# Editing a nanobody against a bacterial single-stranded DNA-binding protein

Target, bacterial single-stranded DNA-binding protein: MNKVILMGHLGKEPDLKYTPDGKAIASFSLATTKKYKQESKTEWHNITAWEKLAEICSQYLKKGSKILCEGEINYQSWEKDGQKHYKTVITISNMEMLDKKEKDDSPF

Starting nanobody, numbered sequentially along the chain: QVQLVESGGGLVQAGDSLTLSCAASGRTDLIRKTGWFRQHPGKEREFVASIRWILNTTYYADSVKGRFTISRDDVKNMVYLQMNSLKPEDTAVYYCAARAYDPRKKDGGYVVYWGQGTQVTVSS

The two are predicted to dock like this:
Amino acid sequence: MNKVILMGHLGKEPDLKYTPDGKAIASFSLATTKKYKQESKTEWHNITAWEKLAEICSQYLKKGSKILCEGEINYQSWEKDGQKHYKTVITISNMEMLDKKEKDDSPF
Amino acid sequence: QVQLVESGGGLVQAGDSLTLSCAASGRTDLIRKTGWFRQHPGKEREFVASIRWILNTTYYADSVKGRFTISRDDVKNMVYLQMNSLKPEDTAVYYCAARAYDPRKKDGGYVVYWGQGTQVTVSS
Repeated sequence: MNKVILMGHLGKEPDLKYTPDGKAIASFSLATTKKYKQESKTEWHNITAWEKLAEICSQYLKKGSKILCEGEINYQSWEKDGQKHYKTVITISNMEMLDKKEKDDSPF
Repeated sequence: QVQLVESGGGLVQAGDSLTLSCAASGRTDLIRKTGWFRQHPGKEREFVASIRWILNTTYYADSVKGRFTISRDDVKNMVYLQMNSLKPEDTAVYYCAARAYDPRKKDGGYVVYWGQGTQVTVSS
């Protein structure tokens, strides 16, 4: 099992791109804050969403948006100009906006 | 936009079980929460159960807790309400509802879609 659950705020709006075969990919940073005694610690997570979820994220999320998301952790590596590069990414499969509400009086 | 169609209602006896189904179509990728409501004759629609897409977290009205179970099948775009130990006071029209992102709003937000309803009648 590989499952990550995060609740936090975006640092900037998502960066939306498309692969050569036309698949949408959205990238953004998500801040989570943990309080311990009189201190707080903020961790920044690299989030990636694909296809329809990428487009939803890009359409609705902005700097400061609060979300709950779930996905899996991926460890990326590549080589460029003889140098190894590493990036830990959380590829999300679900996202829920926590700072948006419907304006009608639906009981839901 | 999202369309919802309920099925599985009917006439049963007290103590029986019944499974309601809700088929979702259209922009089902926008759905983040689904649920069931019911409307007794002459009364306002009341909450029965809901399930969030994220984590599959479930919520139940006190009157059905322990007797009803909500579930979903994301491959089939189906939501189910398993109703056990039915009572005459469960007699109502049951509505499927979905809370989804509104694709027509650039600032974001949610909209709720409703099904047509299915009648459940529990005789004593």

All structures and outcomes here are computed predictions that have not been checked by experiment.

## Variant 1: I54L, K105V

With I54L and K105V, predicted affinity was about level with the starting design, which remained the template. In CDR2, Leu54 lay against the target's Leu68, Cys69, Glu70 and Asn94 as isoleucine had, trading Glu96 for Met95. These strands seem to accept either isomer. Position 105, in CDR3, only grazed the target as lysine or valine.

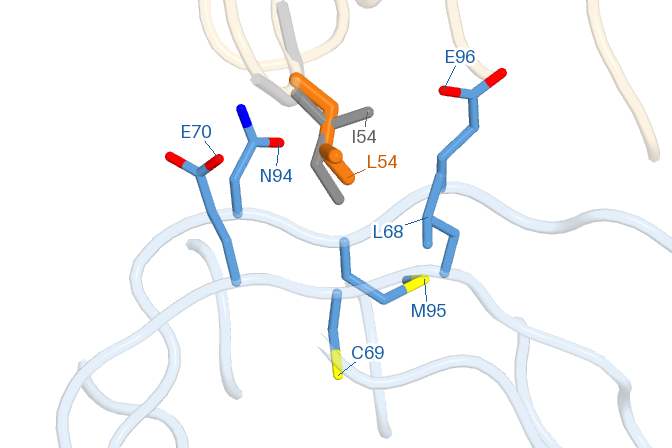
I54L beside target Leu68, Cys69, Glu70 and Asn94 to Glu96, with the old side chain gray, the new one orange and target residues blue. Here and below, any dashes link polar atoms that lie close in one sampled model; some don't hold up in repeat predictions, and the text doesn't count them.

## Variant 2: R52H, Y110D

The pair R52H and Y110D was predicted to bind worse and was dropped. In the template, Arg52 of CDR2 formed a salt bridge with target Glu96, while Tyr110 of CDR3 hydrogen-bonded to the target's Met97 backbone and rested against Lys100. The variant could not be placed reliably. Histidine is shorter than arginine and mostly neutral, and aspartate lacks tyrosine's reach, so either edit may have cost a contact.

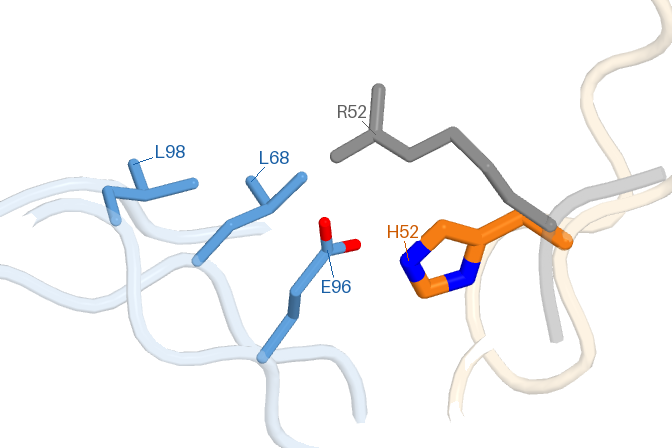
R52H near target Leu68, Glu96 and Leu98, with the variant overlaid on the template's pose.

## Variant 3: D29L, D102N

Combining D29L with D102N made predicted affinity fall sharply, so the template stood. Asp29 in CDR1 had leaned on target Lys52, and Asp102 in CDR3 had used its backbone to hydrogen-bond to target Tyr60. Both edits removed a negative charge, but with no dependable model of the new complex, the cause stayed unclear.

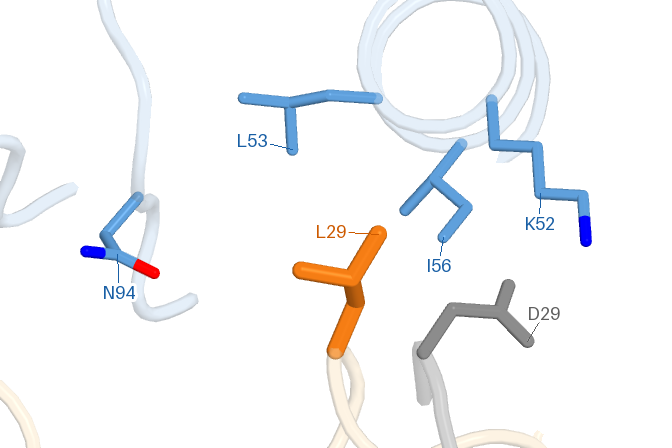
D29L with target Lys52, Leu53, Ile56 and Asn94.

## Variant 4: S50M, D102L

S50M and D102L left predicted affinity essentially unchanged and were not kept. Met50 in CDR2 touched the target's terminal Phe108, as serine had. Leu102 retained the backbone hydrogen bond to target Tyr60 and also reached Lys103. A main-chain bond can survive a side-chain swap, and the negative charge at 102 appeared dispensable here.

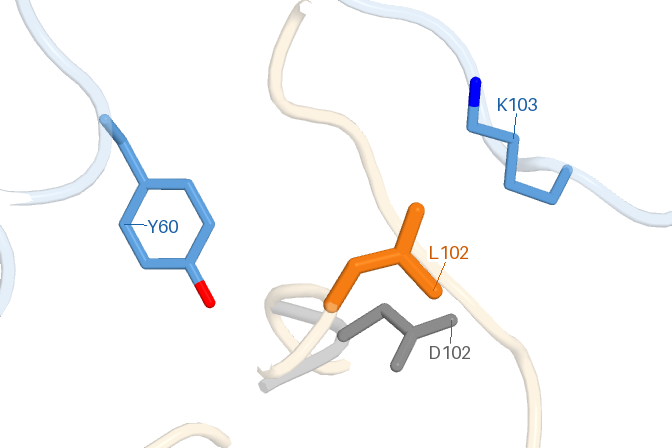
D102L with target Tyr60 and Lys103.

## Variant 5: D29S, W53F, Y110F

The predicted effect of D29S, W53F and Y110F was negative, and the template stayed. Ser29 still met target Lys52, and Phe53 in CDR2 gained a backbone hydrogen bond to target Asn94. Phe110, lacking tyrosine's hydroxyl, lost the bond to the target's Met97 backbone and moved from Lys100 to Glu102. That is a plausible cost, although the binder's Tyr101 and Trp114 also lost contacts.

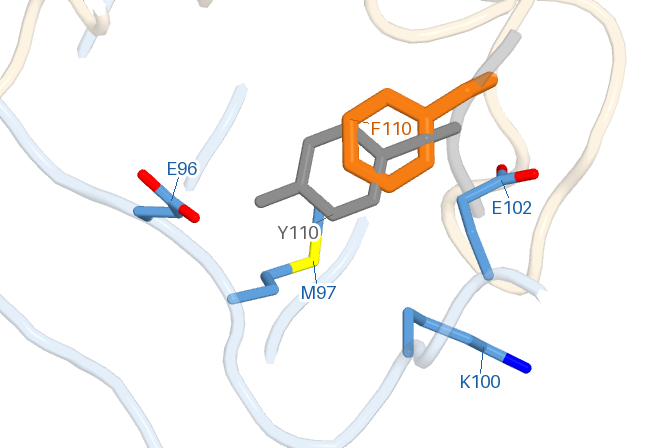
Y110F with target Glu96, Met97, Lys100 and Glu102.

## Variant 6: D29W, R52L

Predicted affinity decreased greatly with D29W and R52L, and both were discarded. No trustworthy pose emerged. Leucine cannot replace Arg52's salt bridge to target Glu96, which offers one explanation. The bulky tryptophan, replacing an aspartate beside target Lys52, may also have contributed.

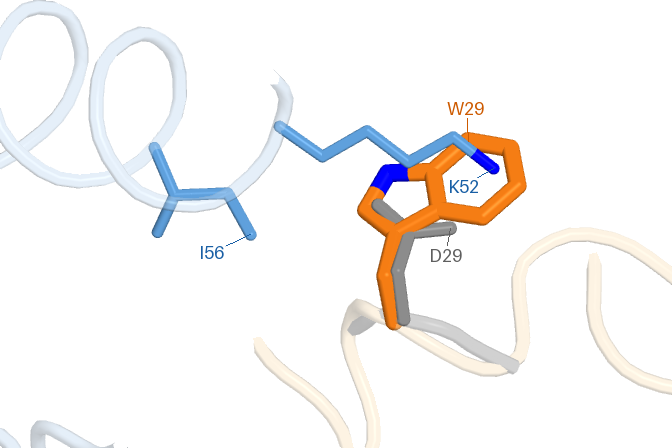
D29W near target Lys52 and Ile56, with the variant superimposed on the template's pose.

## Variant 7: R52Y, L55R

R52Y with L55R was predicted to impair binding severely, leaving the template in place. Again the binder's position was uncertain. Tyrosine removed the charge that paired with target Glu96. Meanwhile arginine put a charge where Leu55 of CDR2 had packed against target Ile5 and Glu70, which may suit the nonpolar Ile5 poorly.

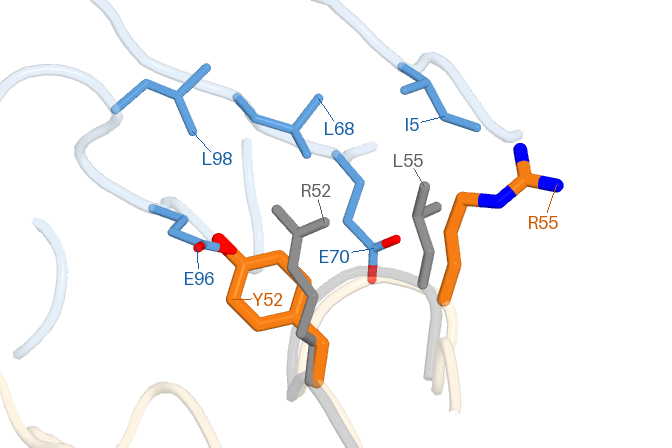
R52Y and L55R near target Ile5, Leu68, Glu70, Glu96 and Leu98, overlaid on the template's pose.

## Variant 8: R99K, G108F

With R99K and G108F, both in CDR3, predicted affinity rose, and this variant became the template. Like arginine, Lys99 lay against target Phe108 and hydrogen-bonded to its backbone. The binder's Gly108 had hardly reached target Tyr60, whereas its new phenylalanine covered target Met97, Leu98 and Asp99. Framework Phe47 also met the target's tail. The added packing may have outweighed the hydrogen bonds lost by the binder's Tyr101 and Asp107.

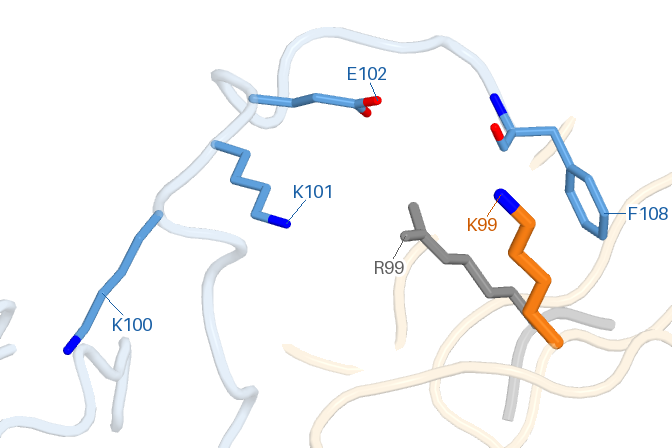
R99K with target Lys100, Lys101, Glu102 and Phe108.

## Variant 9: D29V, K99L

Adding D29V and K99L increased predicted affinity, and both were carried forward. The binder shifted, and Val29 met the target helix at Leu53, where aspartate had touched Lys52 and Ile56. Leu99 gave up lysine's hydrogen bond but packed against target Glu102 and Phe108. In CDR1, Arg32 gained a salt bridge to target Glu96. Matching nonpolar side chains to the target's leucine and phenylalanine probably helped, though the edits' shares are unknown.

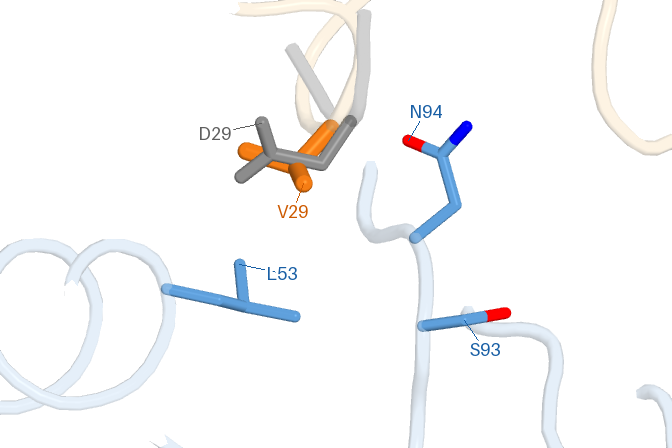
D29V with target Leu53, Ser93 and Asn94, the old binder overlaid on the new pose.

## Variant 10: V29Y, I31L, K106P

V29Y, I31L and K106P together were predicted to bind worse, so none was kept. Tyr29 reached further than valine, spanning target Lys52, Leu53 and Ile56, with a backbone hydrogen bond to Asn94. Positions 31 and 106 stayed peripheral. However, the binder's Leu30 lost its packing, and Arg32 lost its bond to the target's Met97 backbone. Gains at one position may have been paid for elsewhere in CDR1.

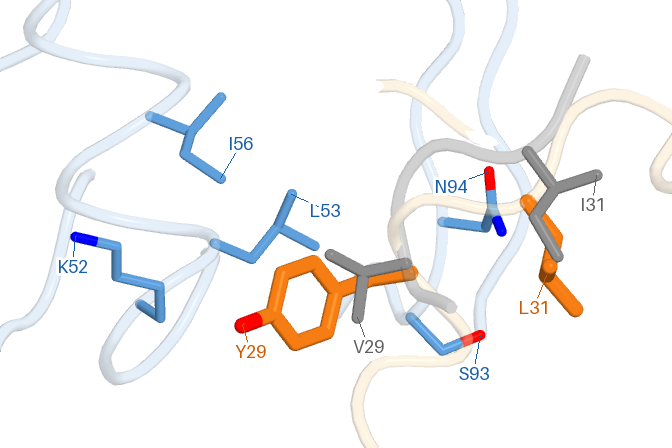
V29Y and I31L with target Lys52, Leu53, Ile56, Ser93 and Asn94.

## Variant 11: R52Y, L99K

Predicted affinity fell steeply for R52Y with L99K, and the template was retained. Tyr52 only brushed target Glu96, the salt bridge was gone, and the binder shifted. Lys99 regained its hydrogen bond to the backbone of target Phe108. Lysine had been workable there before, while every variant replacing Arg52 fared worse, so the missing arginine is the likelier cause.

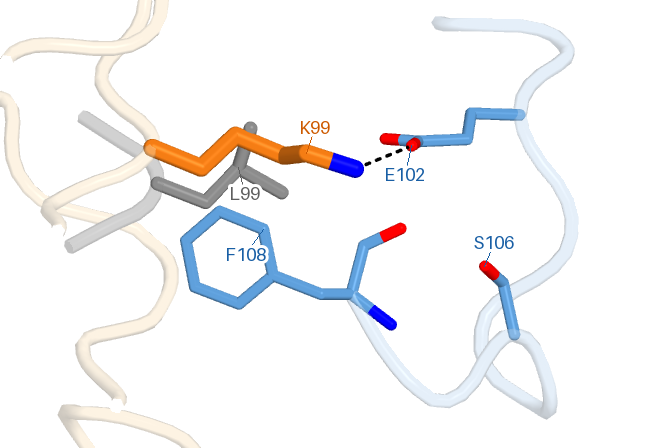
L99K with target Glu102, Ser106 and Phe108.

## Variant 12: R32Y, D107P

R32Y and D107P had a negative predicted effect and were set aside. Arg32 had bridged target Glu96 and Glu102 and hydrogen-bonded to the Met97 backbone. In a shifted pose, Tyr32 kept only the packing against Glu96, suggesting that this acidic patch favors a long, positive side chain. Position 107 in CDR3 had little contact before or after, though proline could have altered the loop.

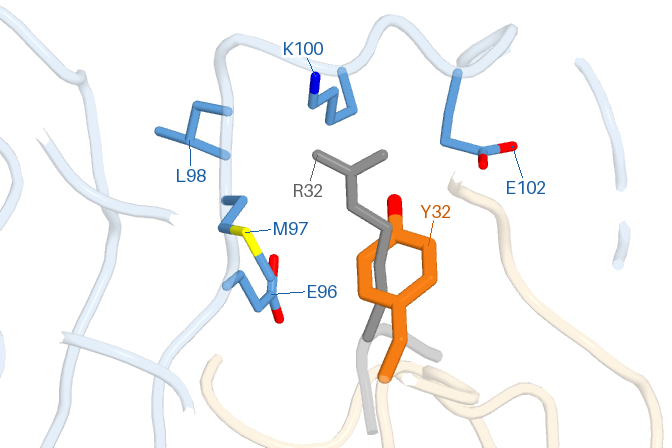
R32Y with target Glu96, Met97, Leu98, Lys100 and Glu102.

## Variant 13: G35M, Y101T

The variant carrying G35M and Y101T was predicted to bind much worse and went no further. Tyr101 in CDR3 had packed against target Ile56 and Tyr60 and hydrogen-bonded to the latter, whereas the small threonine merely skimmed Met97. Met35 in CDR1 reached target Phe108, but the binder's Ser50, Ala97 and Leu99 lost hold of that ring. Lost aromatic packing and crowding at the target's tail are both plausible causes.

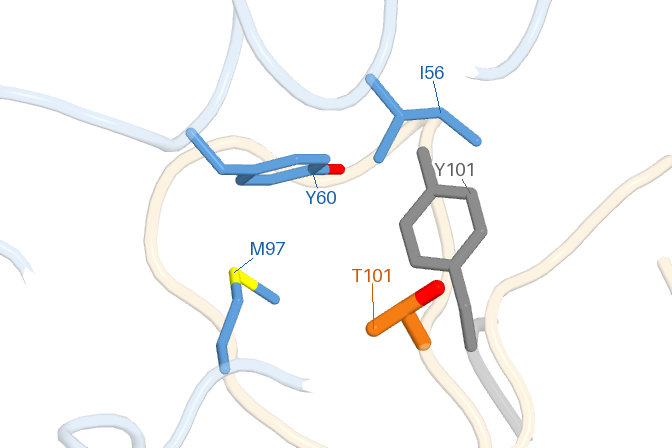
Y101T with target Ile56, Tyr60 and Met97.

## Variant 14: G35D, Y110R

G35D and Y110R brought a large decrease in predicted affinity, and the template held. Asp35 made no lasting contact, and a charge would seem ill suited to the nearby target Phe108. Arg110 lost tyrosine's bond to the target's Met97 backbone and only grazed Lys101 to Lys103, where the lysines may repel it. The binder shifted, and Val29, Arg32 and Lys33 each lost a contact.

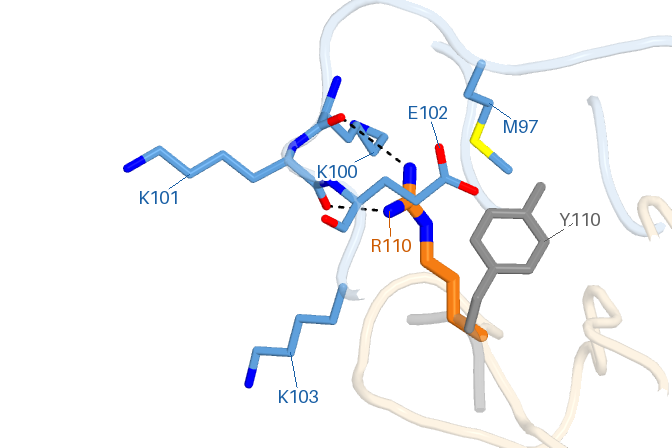
Y110R with target Met97 and Lys100 to Lys103, the old binder superimposed on the new pose.

## Variant 15: V29F, Y101F, F108G

V29F, Y101F and F108G were predicted to improve binding greatly, and this variant became the template. Phe29 extended valine's contact with target Leu53 to Lys52 and formed a main-chain hydrogen bond with Met95. Phe101 gave up tyrosine's hydrogen bond and settled against target Tyr60, Met97 and Lys100, the very residues the binder's Phe108 had been covering. Restoring Gly108 may therefore have cleared room for it. The binder's Trp53, Pro103 and Lys106 gained contacts too, and no single edit can take the credit.

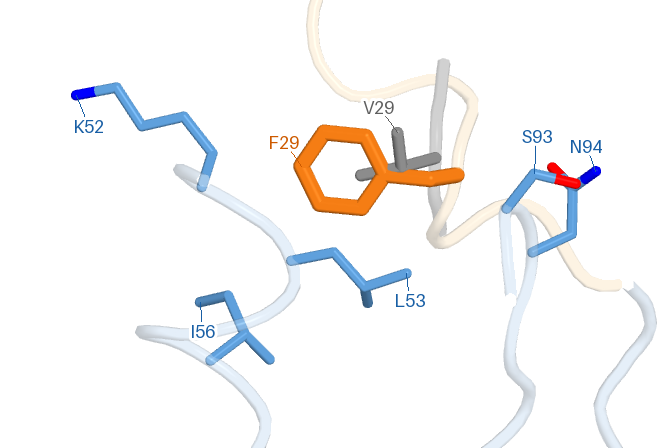
V29F with target Lys52, Leu53, Ile56, Ser93 and Asn94.

## Variant 16: I31D, T34N, F101Y

With I31D, T34N and F101Y, predicted affinity fell a long way, and the edits were rejected. Tyr101 touched the same target residues as phenylalanine, while positions 31 and 34 in CDR1 had little or no contact before or after. These contacts do not explain the drop. Phe29 lost its bond to target Met95 and Trp53 its bond to target Asn94, so a disturbance of the binder's loops is possible.

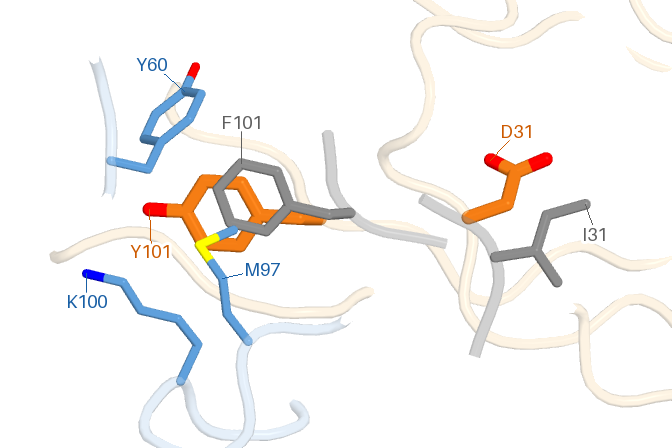
F101Y and I31D with target Tyr60, Met97 and Lys100.

## The final design

Variant 15 was the best overall, with a confidently modelled interface and much higher predicted affinity than the start. Its net edits were D29F, R99L and Y101F.

Final sequence: QVQLVESGGGLVQAGDSLTLSCAASGRTFLIRKTGWFRQHPGKEREFVASIRWILNTTYYADSVKGRFTISRDDVKNMVYLQMNSLKPEDTAVYYCAALAFDPRKKDGGYVVYWGQGTQVTVSS

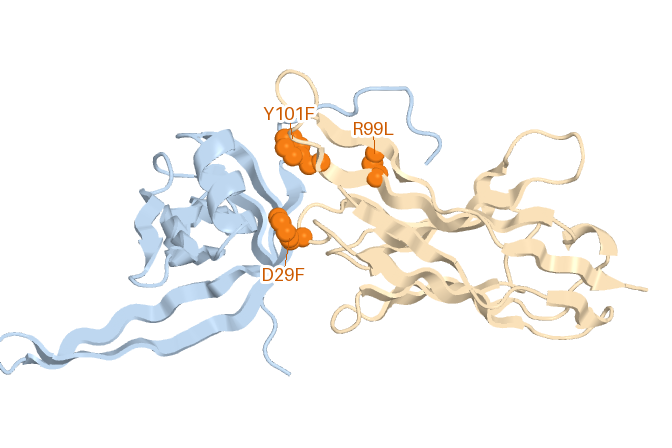
The final complex, with the target pale blue, the binder pale orange and side chains that differ from the start as orange spheres.

## What this target wants

Because edits always came in groups, each preference is an inference. The predictions favor nonpolar packing, with binder Phe29 against target Lys52 and Leu53, and Phe101 against target Tyr60, Met97 and Lys100, alongside a small Gly108. Leucine or isoleucine suits binder position 54 on the target's strands. The target's terminal Phe108 is best served by Leu99 and Phe37, with glycine left at 35.

They also favor binder Arg32 and Arg52 facing target Glu96, and Tyr110 bonding to the target's Met97 backbone. Every variant replacing one of those three was predicted to bind worse. Other things to avoid in the binder are a small side chain at 101, new charges at 31, 35 or 55, and the assumption that any large side chain will do at 29, where leucine, tryptophan and tyrosine all appeared in variants with lower predicted affinity.